The target was peptidoglycan endopeptidase from Pseudoxanthomonas winnipegensis.

Target sequence: MRASALDPFIGRAYDPDSFDCVDLVREASLALFGRHIELPGGHPRGLKRLPMVSSVARQLAVPTDTPRDGDLVLMFDRGLAVPTHVGLYFWLAHRPWVLHVGAGVPFSTTHAAADLPKFGAKIEGIYTWAS

Starting minibinder: KKKKKKKLKKLTEKAYFLAFKTYFEARKQGDSPKVLNAIKAAVIYLQKLMYEPDPDYIKKAKKKLKKAMKGASPDIKKKLKEVLKLVKEMEALQ

All structures and binding outcomes described here were predicted by computation, and none was measured.

## Variant 1: F17D, K40W, V43S, I44N

Together, F17D, K40W, V43S and I44N ranked far worse than the starting design. The binder's F17 had rested against target K118 and F119, its K40 and V43 against F107, and its I44 against I10. K40 had also hydrogen-bonded to the target's G11 backbone. No reliable pose emerged for the variant. Making three hydrophobic contacts polar probably hurt, but no single change could be blamed.

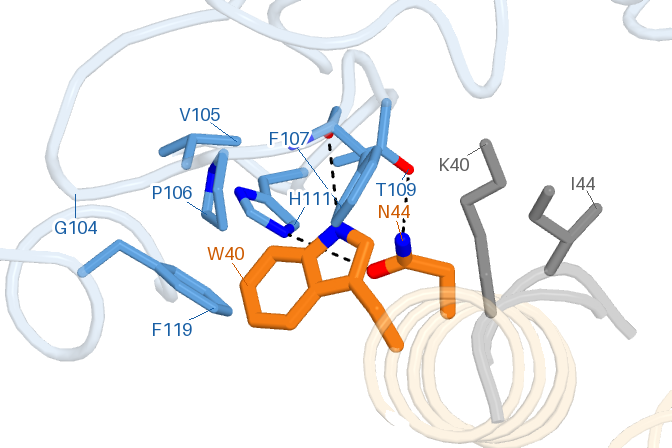
K40W and I44N, with old side chains gray, new ones orange, and target residues including P106, F107 and H111 blue. In every panel, a dashed line is a polar contact in that particular model; the text goes by what most predictions agree on, which may be fewer bonds.

## Variant 2: K21Y

K21Y ranked about level with the starting design, which stayed the running best. Lysine had made no steady target contact from this spot on helix 1. Tyrosine reached the backbone of target K118 with a hydrogen bond, but that alone brought no clear advantage.

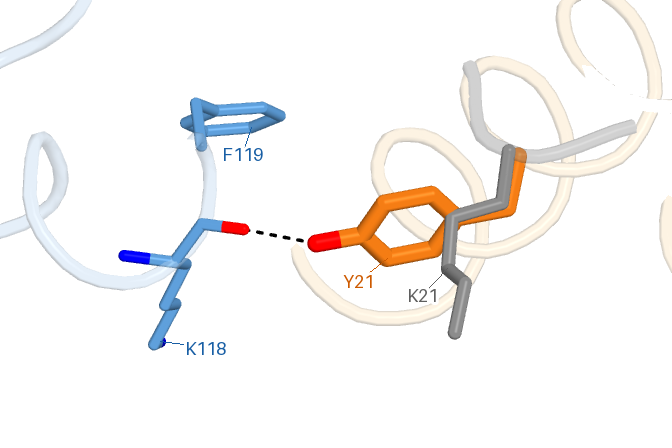
K21Y beside target K118 and F119.

## Variant 3: Y51V

Y51V was far inferior to the running best by the score. On helix 2, tyrosine had nestled among target A3, L92, A93 and W97 and hydrogen-bonded to T110. Valine kept only W97, and binder F20 also lost contact with target H111. Valine was probably too short to fill this hydrophobic site, and it had no hydroxyl to offer.

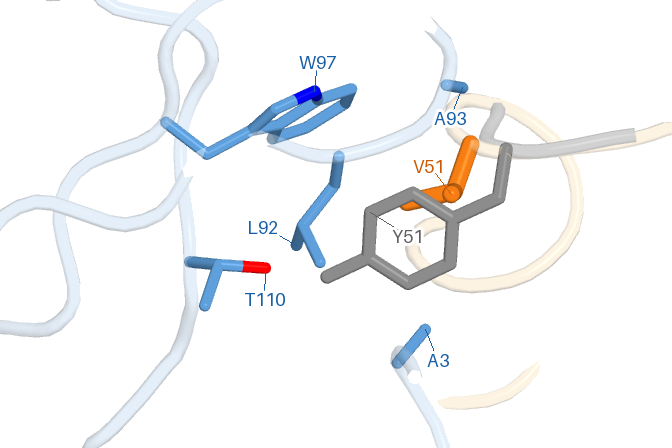
Y51V with target A3, L92, A93, W97 and T110.

## Variant 4: Y23F

Y23F left the ranking essentially unchanged and was not kept. Either ring lay against target P106 and F107, suggesting that the hydroxyl was dispensable at this helix 1 position. Elsewhere, binder Y51 lost its contact with target A93.

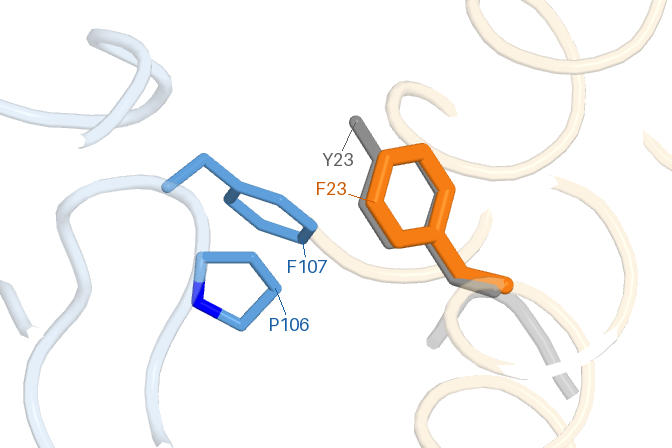
Y23F next to target P106 and F107.

## Variant 5: F20K

With F20K, the design ranked far worse than the running best. Phenylalanine had reached from helix 1 to target V105, P106, H111 and F119, whereas the lysine variant could not be placed with confidence. Putting a charge into this largely nonpolar patch likely sacrificed ring packing and added a cost for shedding water.

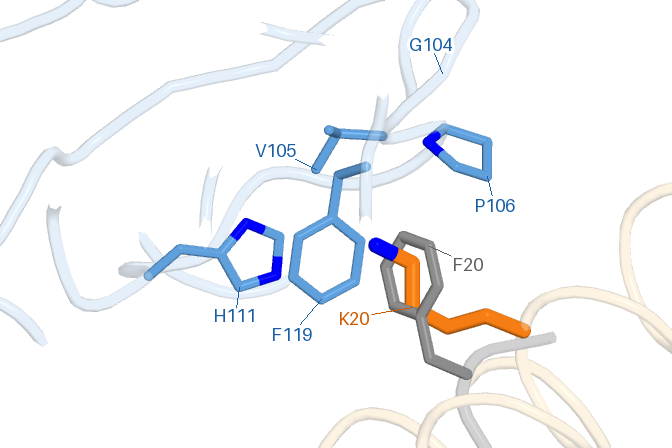
F20K with target G104, V105, P106, H111 and F119.

## Variant 6: I44T

The single change I44T proved far inferior by the score. Isoleucine on helix 2 had sat against target I10, while threonine only grazed I10 and F107. Binder Y16 gained a hydrogen bond to target T109, and binder K40 settled against G11, but these apparently could not offset a smaller, more polar side chain at position 44.

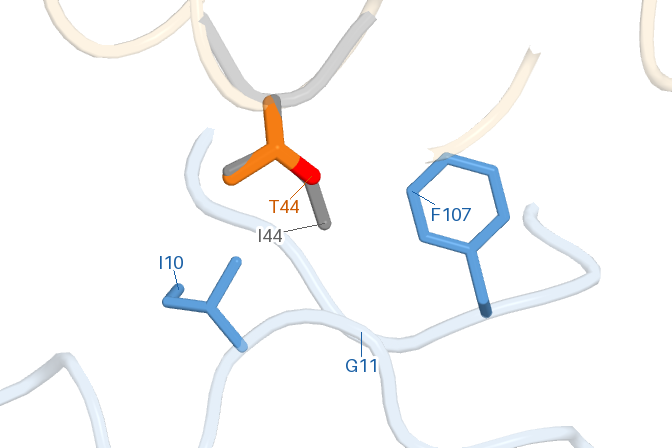
I44T near target I10, G11 and F107.

## Variant 7: F17Y

F17Y roughly tied with the running best and was not carried forward. Tyrosine covered target K118 and F119 just as phenylalanine had, so this site seemed to accept either aromatic ring.

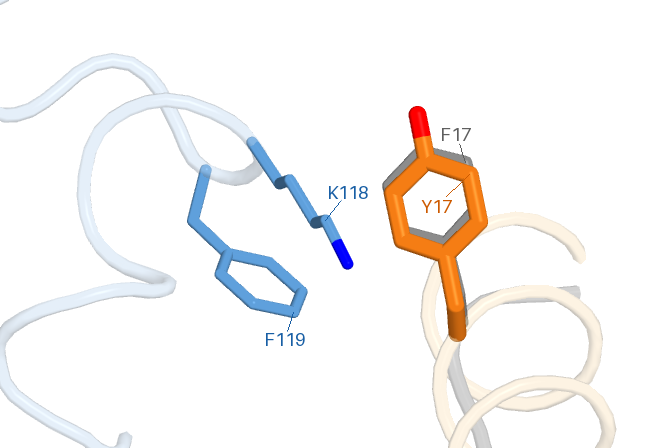
F17Y alongside target K118 and F119.

## Variant 8: K9Y, F17D, I44H, Y51S

Combining K9Y, F17D, I44H and Y51S gave a design that ranked far worse and had no dependable pose. K9Y removed a positive charge near target R95. The other changes, however, replaced side chains that had engaged target K118 and F119, I10, and the site around W97. Those losses plausibly outweighed any relief of repulsion.

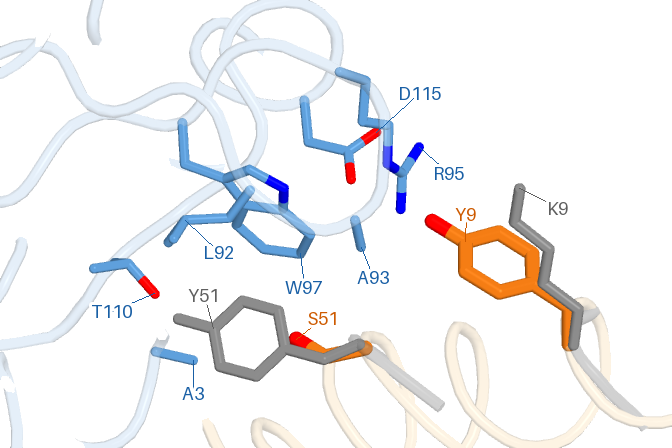
Y51S and K9Y, overlaid on the earlier design's pose, with target residues including L92, R95 and W97.

## Variant 9: R27L

R27L ranked better than the starting design and became the running best. Both arginine and leucine leaned on target P106 from helix 1, so the contacts alone did not explain the gain. A nonpolar side chain may simply have suited the proline ring better than a long, charged one.

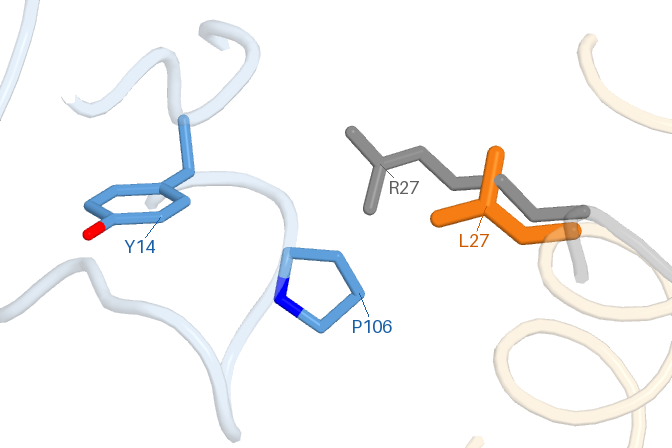
R27L with the target's Y14 and P106.

## Variant 10: Y16Q, F20M, Y23F, Y51W

Added to the R27L design, Y16Q, F20M, Y23F and Y51W were far inferior by the score. Binder Y16 and F20 had both contacted target H111 and F119, and binder Y51 had hydrogen-bonded to T110. The variant had no trustworthy pose. Since Y23F had been tolerated alone, the two lost rings or the bulkier tryptophan were the likelier causes.

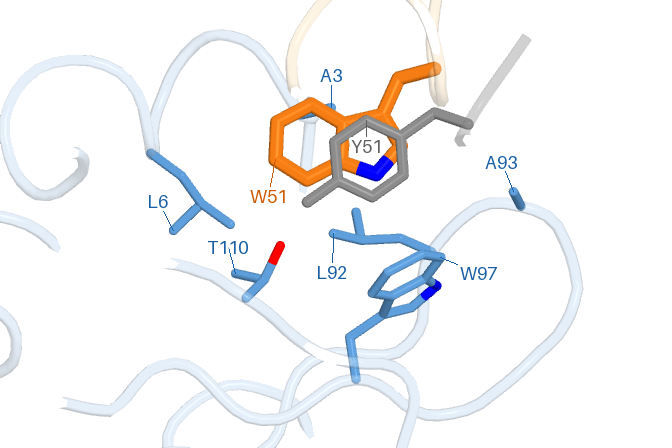
Y51W among target A3, L6, L92, A93, W97 and T110.

## Variant 11: Y23F

Y23F alone, now in the presence of L27, ranked about the same as the running best and was set aside. The ring still met target P106 and F107, and binder K40 added packing against target G11. Again, the hydroxyl appeared to matter little.

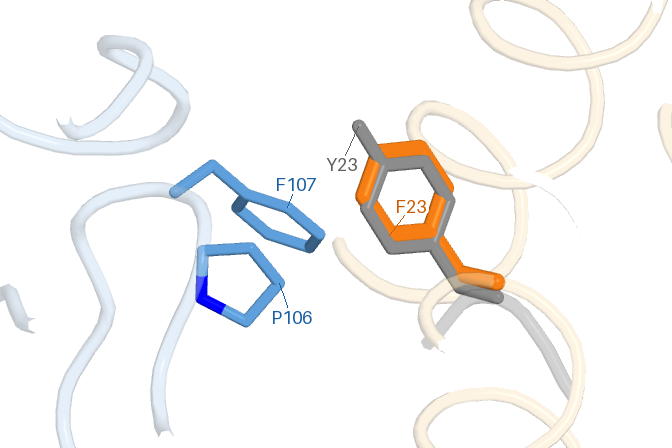
Y23F with target P106 and F107.

## Variant 12: K21Y, Y23F, Q47N, M50Q

The set K21Y, Y23F, Q47N and M50Q was superior by the score, and all four joined R27L in the running best. Binder Y21, unlike the lysine, hydrogen-bonded to the target's K118 backbone and touched F119. Binder F23 stayed on target P106 and F107, Q50 took over methionine's contact with target W97, and K40 gained packing on target G11.

On helix 2, Q47 had hydrogen-bonded to target T110. The shorter N47 kept that bond and added others to target T109 and the T110 backbone. This closer polar fit was a plausible source of the gain, since K21Y and Y23F had each been neutral, but neither Q47N nor M50Q was tested alone.

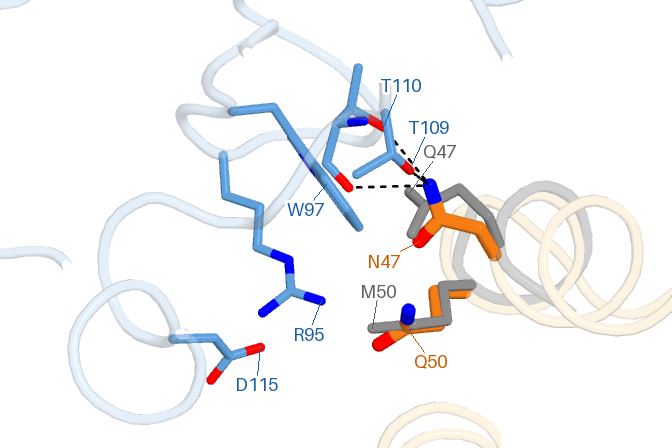
Q47N and M50Q with target R95, W97, T109, T110 and D115.

## Variant 13: E13N, Y16M, F20Y, F24W

E13N, Y16M, F20Y and F24W ranked worse than the new running best. Binder position 13 traded a glancing contact with target R95 for a hydrogen bond to D115, and W24 extended beyond target P106 to A103 and G104. However, M16 and Y20 both lost target H111, and Y20 also lost V105.

Elsewhere, binder F17 gained target D115 and Y51 swapped packing on A93 for T110, while Y21 slipped off F119 and L27 off P106. Binder E52 also came near the like-charged target D7. Losing H111 may have mattered most, though the effects could not be separated.

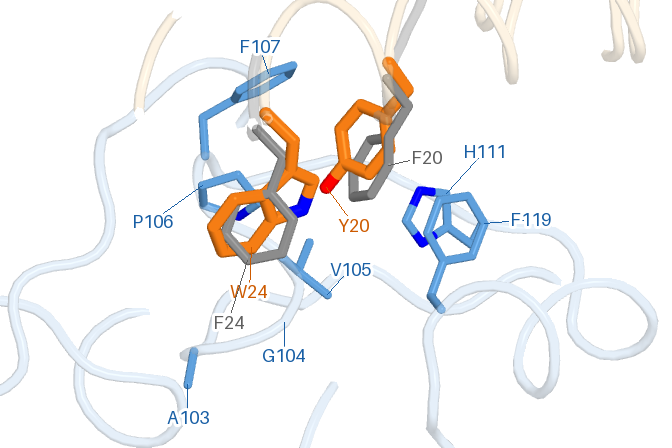
F20Y and F24W with target residues including A103, G104, P106, H111 and F119.

## Variant 14: E13Q, Y16L, F20Y, Y51E

By the score, the variant carrying E13Q, Y16L, F20Y and Y51E was far inferior to the running best. It yielded no convincing pose. Leucine could not reproduce Y16's hydrogen bond to target H111, and glutamate put a charge where Y51 had met target L92 and W97. Either could have contributed, as could the other two changes.

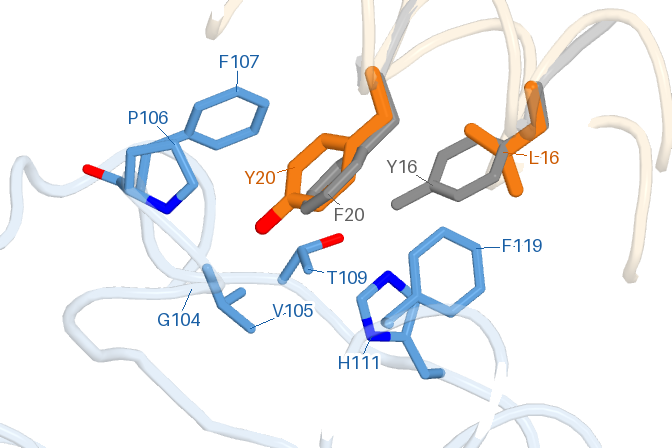
F20Y and Y16L, superimposed on the earlier design's pose, with target residues including V105, P106, H111 and F119.

## Variant 15: K10E

K10E made no real difference to the ranking and was not adopted. Neither side chain at this helix 1 position held a steady contact with the target, which probably explained why reversing the charge was tolerated.

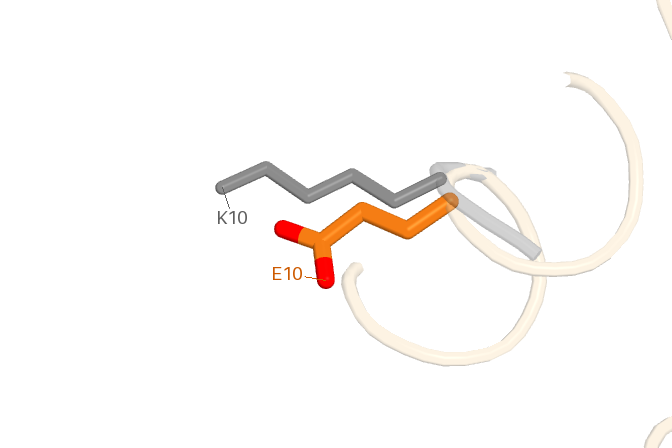
K10E, with no target residue close enough to draw.

## Variant 16: D31V

D31V ranked on a par with the running best, which stayed in place. This binder loop position made no lasting target contact as either aspartate or valine, so the added hydrophobic surface apparently had nothing on the target to cover.

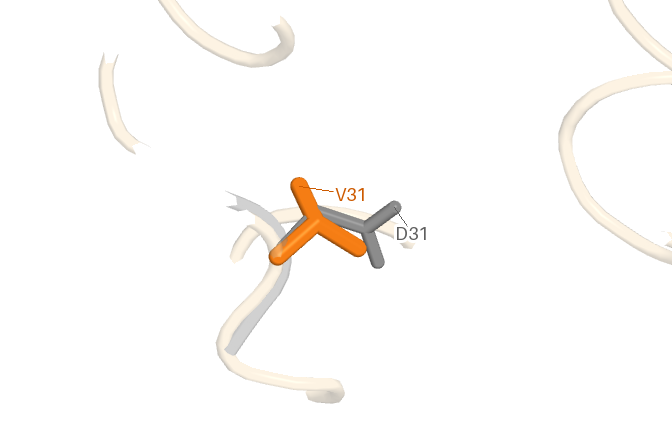
D31V, with no target residue near enough to show.

## The overall best and what this target wants

The best design was variant 12, carrying K21Y, Y23F, R27L, Q47N and M50Q. It ranked far better than the start, and its interface was predicted with confidence.

Final sequence: KKKKKKKLKKLTEKAYFLAFYTFFEALKQGDSPKVLNAIKAAVIYLNKLQYEPDPDYIKKAKKKLKKAMKGASPDIKKKLKEVLKLVKEMEALQ

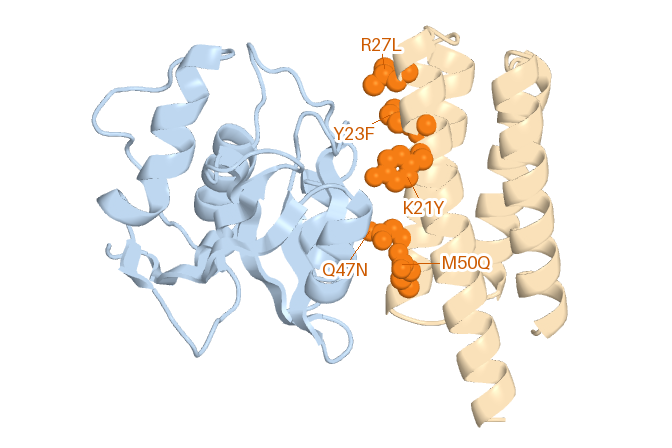
The whole final complex, with the target pale blue, the binder pale orange and side chains that differ from the start as orange spheres.

The predictions favored an aromatic face on binder helix 1: Y16 and F20 against target H111 and F119, phenylalanine or tyrosine at positions 17 and 23, and F24 on target P106. At binder position 27, they preferred leucine to arginine.

On helix 2, they favored hydrophobic I44 against target I10, and Y51 with its ring in the site around target W97 and its hydroxyl bonded to T110. N47 and Q50 were favored only as a group with Y21 and F23. The best design also kept K40 and V43 on target F107 and a salt bridge from K48 to target D7, though none was tested individually.

The clearest things to avoid were lysine at binder position 20, threonine at 44 and valine at 51, suggesting that these sites needed their nonpolar bulk. Every combination that replaced Y16 or put aspartate at 17 also ranked worse, while changes away from the interface, at 10 and 31, offered no predicted benefit.